Interviewer: The target is a LexA family protein from Streptomyces, possibly just one domain of it: MNDFTDRQARILRYLRAWVADHGEPPTVRQLAEGVGLSSPSSAHYQLSRLEACGAVRRTGGRHRSWITC

The starting nanobody, numbered sequentially along its chain, is: QVQLVESGGGLVQAGGSLRLSCAASGFTISGEISAWYRQAPGKEREWVAAIMDSGGSTRYADSVKGRFTISRDNAKNTVYLQMNSLKPEDTAVYYCNVLVPEGEGGTENYWGQGTQVTVSA

A model of the two together, with the target as the first chain:
């Protein structure tokens, strides 16, 4: 059973790849640009849904960011 | 006005069971993602389980899989967490969370005040 849309799956892959490459998660703006979403608000919407279903969690720090669980 | 009220926490011996309830008012939960989180003293709040807005499928953290069951009663506008085979490490404050749409494209997280679960050896 696949509970994720194609867009959500892309977000998860991008988050994992970014952390592997940079040692820290991307900002919401960097995520939106990287997966082709029209705005940071669109990325935040998708991240909120992924967080509620346990696929990502928010990180601490100076900027809001998410990592995969 | 959205309101979430958790209940059902308490003290139970290891191996026992508890059923938590989260009663929602101000919106209909059947169309929303509902989740349970928990926070033990000195630890970060952790996601435990969710019931999805589409089709009602469920997801669980590995640490509770097979022991906990999330469910939803749409007639009562309530989300439940059935906790079986409880262990001392399940001791925490349990929080209900619902993701609610706000305006066009926006969302908001609503949280209950939490209910304490204490599992003694």

Designer: Every structure and binding effect discussed here is a computational prediction, not a measurement.

Interviewer: What happens with D53W, in the binder's CDR2?

Designer: The starting design has no reliable placement on the target, so D53 has no known partners. The change is predicted to weaken binding. The tryptophan mutant can't be placed reliably either, leaving no contacts to explain why.

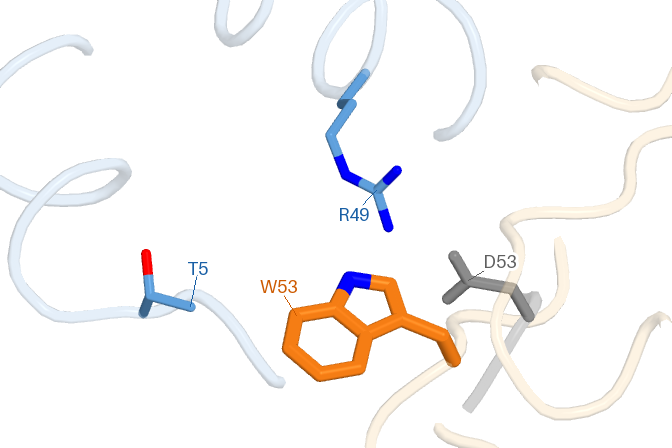
D53W is shown near the target's T5 and R49, with the old side chain gray, the new one orange and target residues blue. Throughout, dashed lines are the polar contacts of just the one model drawn; some don't hold up in repeat predictions, and the text doesn't count them.

Interviewer: And A50F, also in CDR2?

Designer: The binder's A50 likewise has no established contacts. Phenylalanine is predicted to weaken binding. It offers far more hydrophobic surface than alanine, but no trustworthy arrangement emerges to use it.

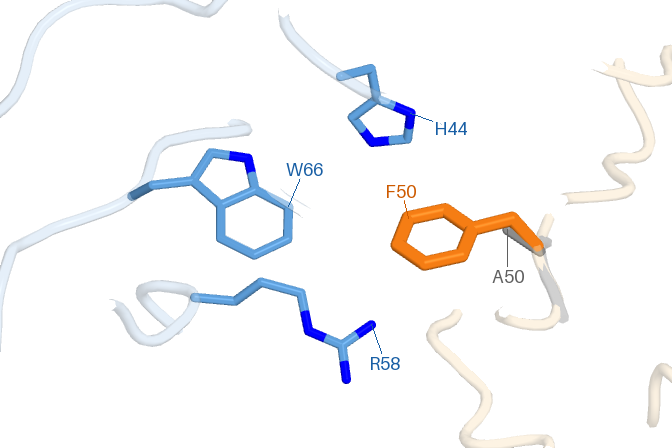
A50F is shown with the target's H44, R58 and W66, the old binder overlaid on the new pose.

Interviewer: What about A50Y?

Designer: From the same unplaced alanine, the prediction is weaker binding, and the complex remains uncertain. Both aromatics may be too bulky here, though no contacts confirm that. We keep the starting sequence.

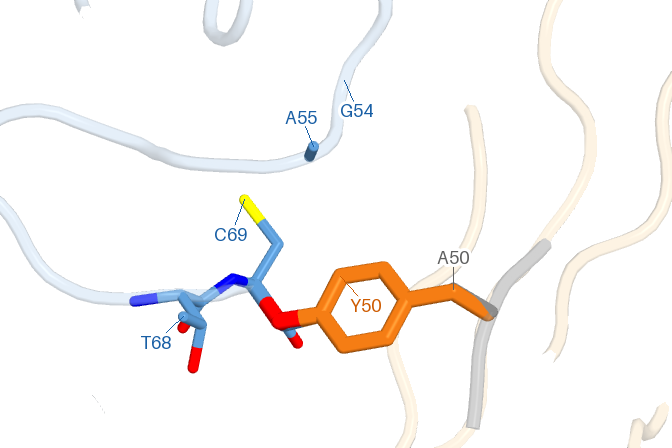
A50Y is shown with the target's G54, A55, T68 and C69, the old binder overlaid on the new pose.

Interviewer: How does I33M fare in CDR1?

Designer: Nothing definite can be said about what I33 touches. Methionine is predicted to weaken binding. It replaces a branched hydrophobic side chain with a more flexible one, but without a dependable structure the cause is unclear.

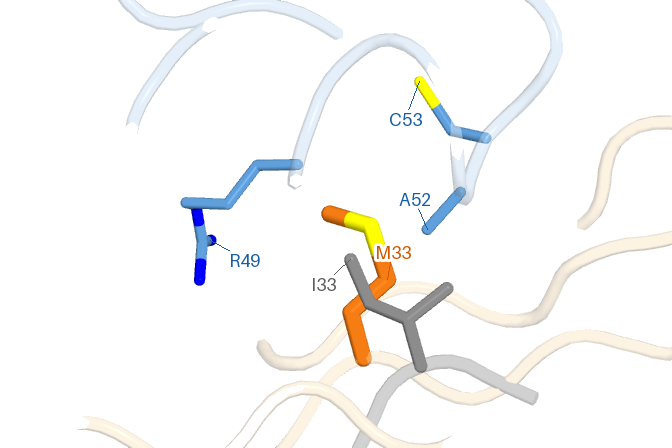
I33M appears beside the target's R49, A52 and C53.

Interviewer: Take S57R+P101D, in CDR2 and CDR3.

Designer: Neither old residue has an identifiable partner. Together the changes are predicted to strengthen binding, and the mutant becomes the working design. There is now a credible pose: R57 forms a salt bridge with the target's D3, while D101 hydrogen-bonds to the target's Y45 and lies against it. Polar anchors on two loops may fix the binder's orientation, but neither change can be credited alone.

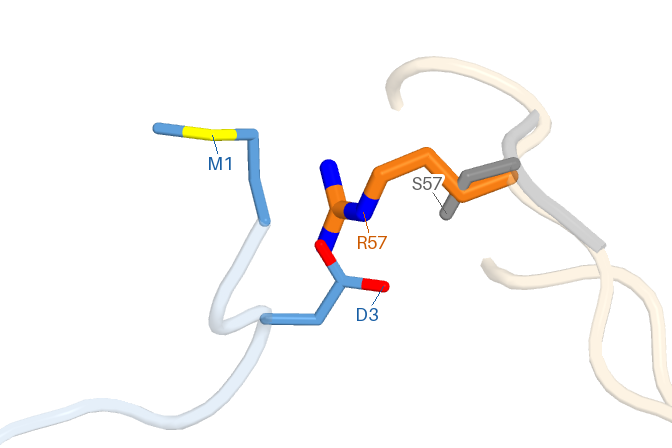
S57R is shown with the target's M1 and D3.

Interviewer: What does L99F+G106R do to CDR3?

Designer: L99 rests against the target's S48, R49 and A52, all in a helix, and G106 only grazes the target's Y45. This pair is predicted to weaken binding, and the pose becomes unreliable. Phenylalanine might crowd the helix, or arginine might be unwelcome near the target's positive R49. This mutant can't separate the two.

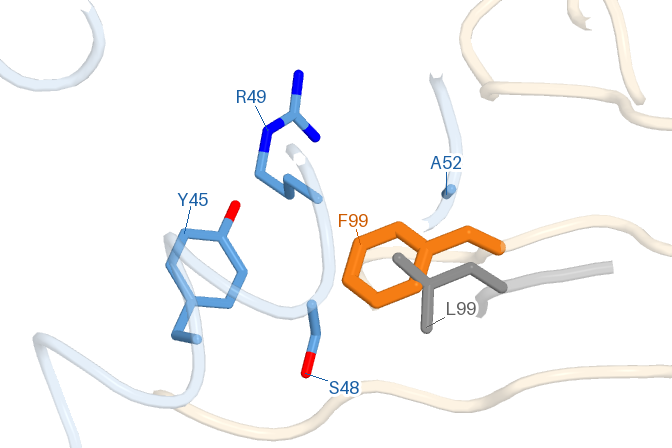
L99F appears with the target's Y45, S48, R49 and A52.

Interviewer: And L99R by itself?

Designer: It replaces that leucine on the target's S48, R49 and A52. Binding is predicted to weaken sharply, with no convincing pose left. The site probably needs a closely fitting nonpolar side chain, and arginine is long and brings positive charge toward the target's R49.

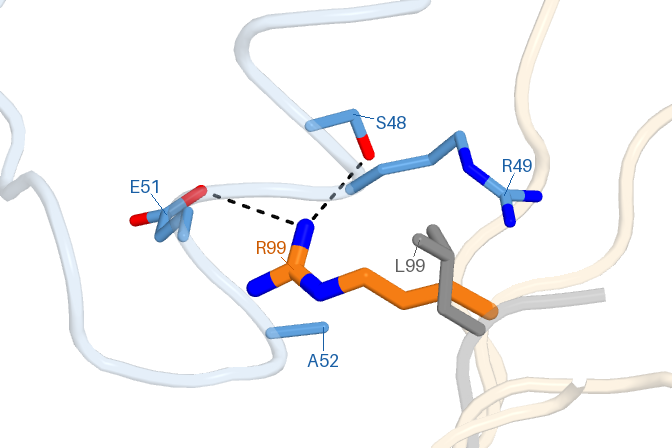
L99R is shown with the target's S48, R49, E51 and A52.

Interviewer: Back in CDR2, what comes of R59L?

Designer: The binder's R59 lies against the target's C53 and hydrogen-bonds to its backbone. Leucine is predicted to weaken binding greatly, and the binder loses its defined placement. A leucine side chain can pack but cannot donate a hydrogen bond, which may be the problem.

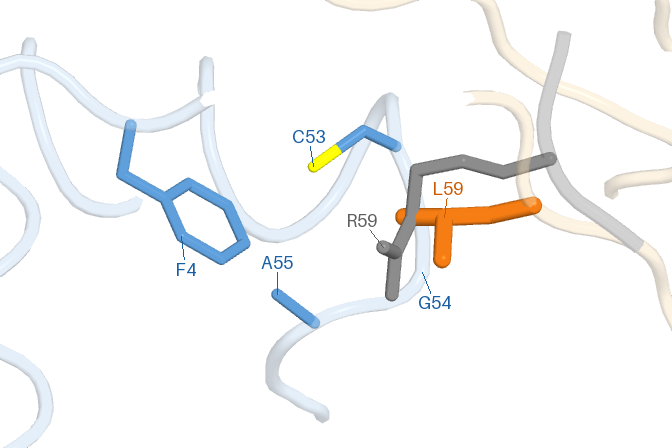
R59L appears with the target's F4, C53, G54 and A55.

Interviewer: How about R59Y?

Designer: The same packing and backbone bond to the target's C53 are at stake. Much weaker binding is predicted here too, without a reliable pose. Tyrosine can donate a hydrogen bond, but from a rigid, uncharged ring, so arginine's reach and geometry seem to matter.

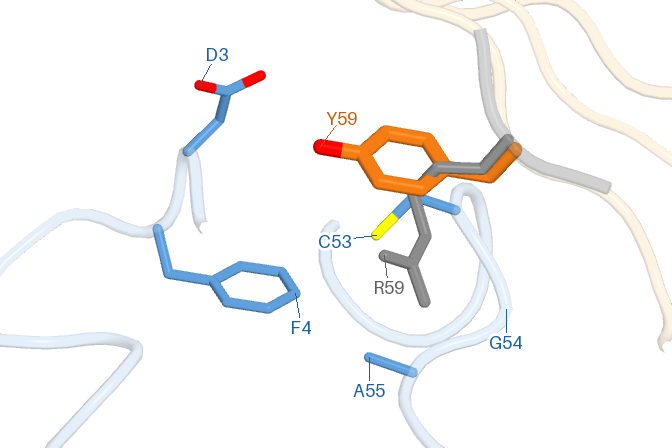
R59Y is shown with the target's D3, F4, C53, G54 and A55.

Interviewer: What does I33W give?

Designer: In the working design, I33 sits against the target's R49 and A52. Tryptophan is predicted to weaken binding substantially, and the pose is no longer trustworthy. With the earlier methionine result, this suggests the position prefers a compact, branched shape over extra length or bulk.

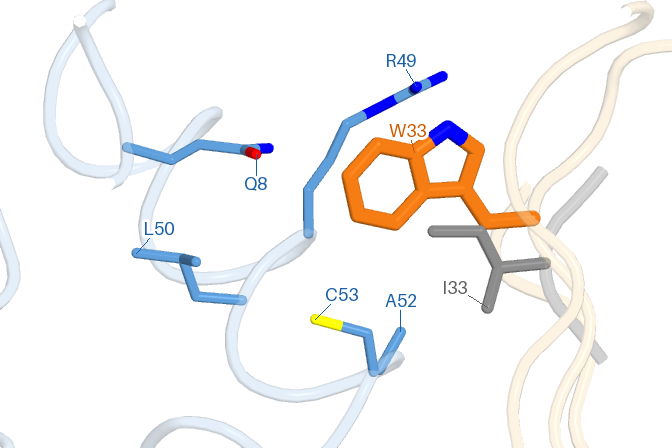
I33W appears with the target's Q8, R49, L50, A52 and C53.

Interviewer: And G106N on its own?

Designer: The glycine just brushes the target's Y45. Asparagine is predicted to strengthen binding, so it joins the working design. It hardly reaches Y45 either, so contacts don't explain the gain. Replacing glycine could restrict the loop's flexibility, but that is conjecture.

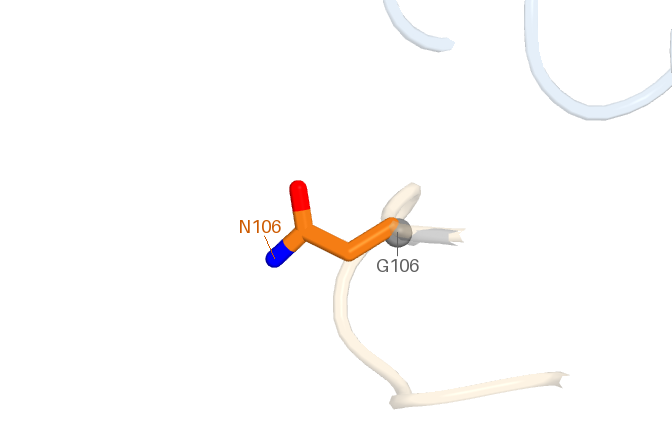
G106N is shown with no target residue near enough to draw.

Interviewer: What is the result of A50S+D101N?

Designer: The binder's A50 touches the target's C53, and D101 both packs against and hydrogen-bonds to the target's Y45. The two changes together are predicted to weaken binding. S50 still touches C53 and gains a hydrogen bond to the backbone of the target's A52, but the binder's framework residue W47 loses its bond to that same backbone. N101 keeps the hydrogen bond to Y45 but loses the packing, along with the negative charge. Serine may merely trade one bond for another while asparagine holds less well, though their effects aren't isolated.

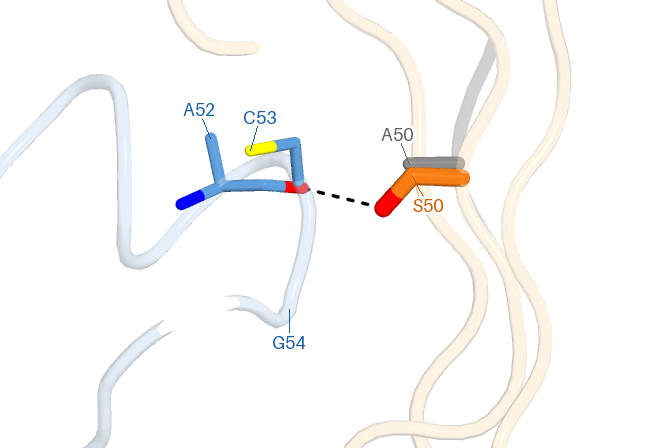
A50S is shown with the target's A52, C53 and G54.

Interviewer: Where does M52I lead?

Designer: The binder's M52, in CDR2, leans on the target's C53. With isoleucine, binding is predicted to strengthen, and we carry the change forward. I52 contacts both D3 and C53 on the target. The binder's R57 gains a hydrogen bond to the backbone of the target's N2, and R59 now meets the target's F4. In exchange, the binder's A50 leaves the target's C53, and the binder's D53 loses a salt bridge with the target's R49. The shorter, branched side chain seems to let CDR2 settle toward the target's N-terminal loop.

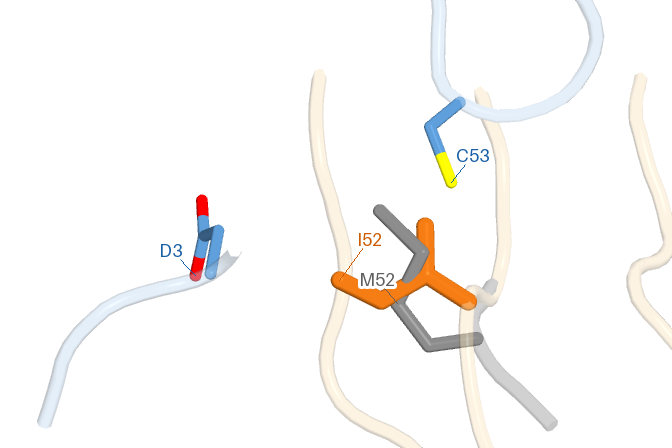
M52I appears with the target's D3 and C53.

Interviewer: What happens with R57A?

Designer: R57 holds the target through that N2 backbone bond and a salt bridge with D3. Trimming it to alanine is predicted to weaken binding. A57 makes no lasting contact, and its neighbors suffer too: I52 loses the target's D3, and R59 loses both a salt bridge with D3 and its contact with the target's F4. The arginine apparently helps hold this whole loop against CDR2.

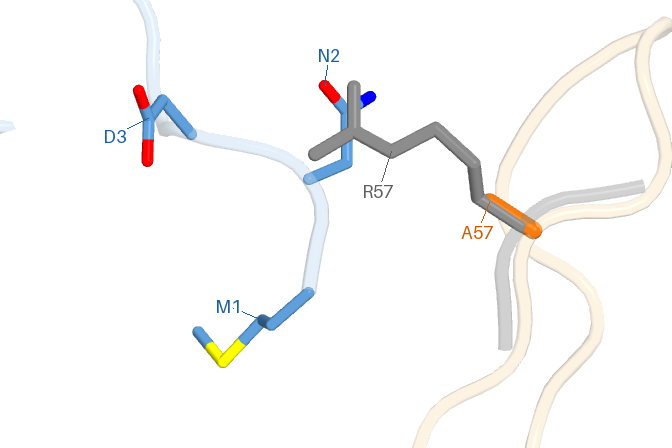
R57A is shown with the target's M1, N2 and D3.

Interviewer: And R59K?

Designer: By now R59 packs against the target's D3, F4 and C53, pairs with D3's charge and hydrogen-bonds to the C53 backbone. Lysine is predicted to weaken binding severely, leaving no dependable pose. Positive charge alone appears insufficient. Arginine's flat guanidinium group can probably bond to several partners at once in a way lysine, leucine and tyrosine cannot.

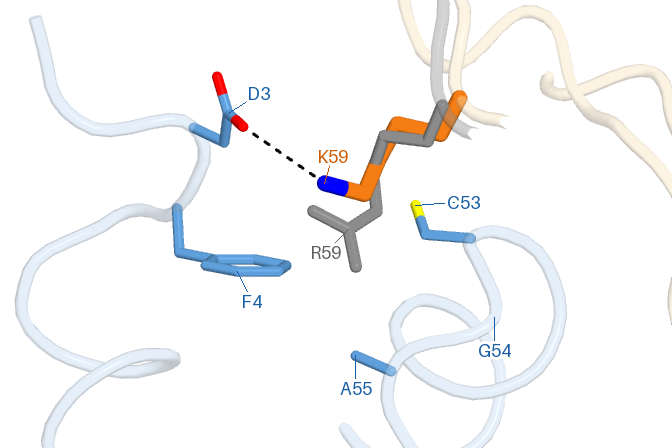
R59K appears with the target's D3, F4, C53, G54 and A55.

Interviewer: How does L99I do?

Designer: L99 still lies on the target's S48, R49 and A52. Its isomer is predicted to weaken binding by a wide margin, and the placement becomes uncertain. Isoleucine has the same size and similar hydrophobicity but branches closer to the backbone. Since no replacement tried here preserves the pose, leucine's particular shape is likely what fits.

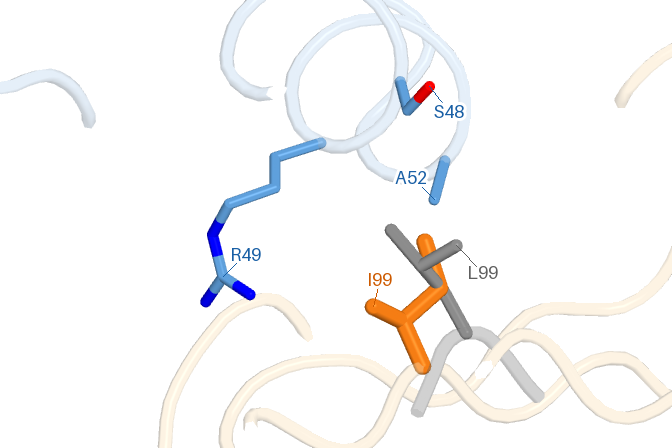
L99I is shown with the target's S48, R49 and A52.

Interviewer: What about N106M?

Designer: N106 has only a glancing contact with the target's Y45. Methionine is predicted to leave binding about the same, so asparagine stays. M106 is just as peripheral. That such different side chains perform alike suggests the earlier gain doesn't depend on asparagine's amide.

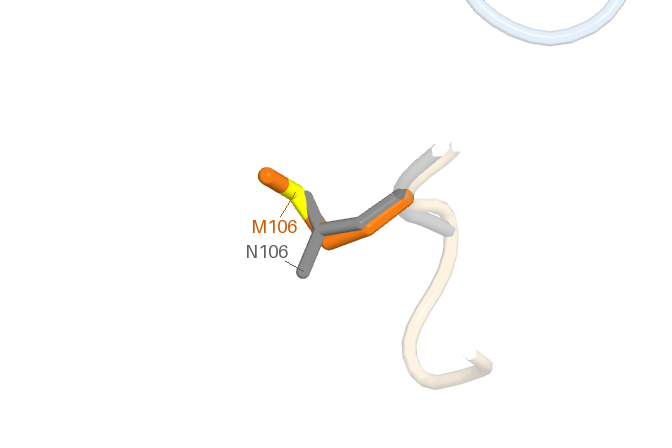
N106M is shown with no target residue within drawing range.

Interviewer: And its CDR3 neighbor, G105Y?

Designer: G105 scarcely reaches the target's Y45. A tyrosine there is predicted to strengthen binding and enters the working design. Y105 packs against the target's S42 and Y45, roughly one helical turn apart. The ring probably covers helix surface that glycine, with no side chain, leaves exposed.

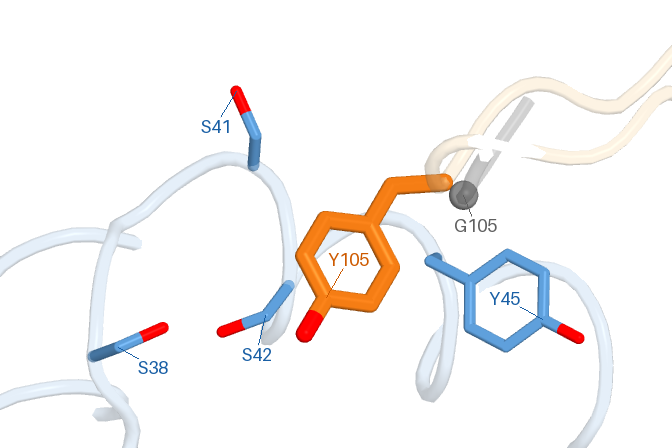
G105Y appears with the target's S38, S41, S42 and Y45.

Interviewer: Which design comes out best overall?

Designer: The one with M52I+S57R+P101D+G105Y+G106N. It is predicted to bind far more strongly than the starting design, although confidence in its modelled interface is only moderate. Its sequence is: QVQLVESGGGLVQAGGSLRLSCAASGFTISGEISAWYRQAPGKEREWVAAIIDSGGRTRYADSVKGRFTISRDNAKNTVYLQMNSLKPEDTAVYYCNVLVDEGEYNTENYWGQGTQVTVSA

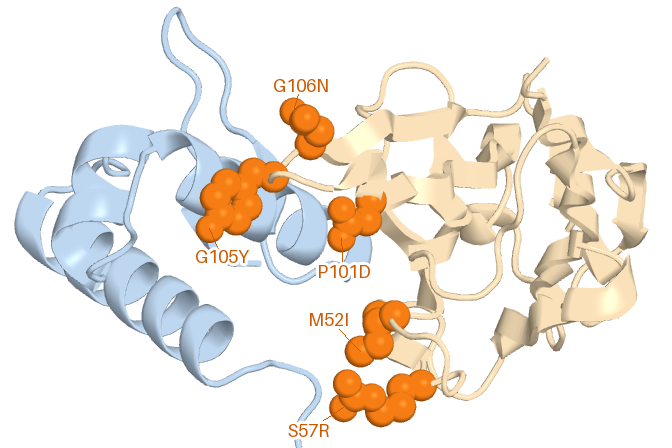
The whole final complex shows the target in pale blue, the binder in pale orange and side chains that differ from the start as orange spheres.

Interviewer: So what does this target want from a binder?

Designer: The predictions favor gripping two neighboring surfaces. One combines the target's N2, D3 and F4 with its A52, C53 and G54, and suits arginines supported by hydrophobic packing. The binder's R59 salt-bridges to D3, packs on F4 and bonds to the C53 backbone. Its R57 bonds to the N2 backbone and, in the final model, packs against D3. A branched I52 touches D3 and C53, while framework W47 covers C53 and G54 and bonds to the target's A52 backbone.

The other surface is the target's helical face from S42 to A52. There the predictions favor isoleucine at binder position 33 and leucine at 99, both against the target's R49 and A52. Aspartate suits 101, where it hydrogen-bonds to the target's Y45 and, in the final model, salt-bridges to R49, though it is never changed alone. Tyrosine at 105 covers the target's S42 and Y45, and the binder's T107 adds packing on Y45. At 106, asparagine and methionine serve about equally.

The predictions argue against aromatics at binder position 50, tryptophan at 33 or 53, and removing the arginine at 57. They also discourage seemingly conservative swaps such as I33M, R59K and L99I, where exact shape appears to matter as much as charge or hydrophobicity.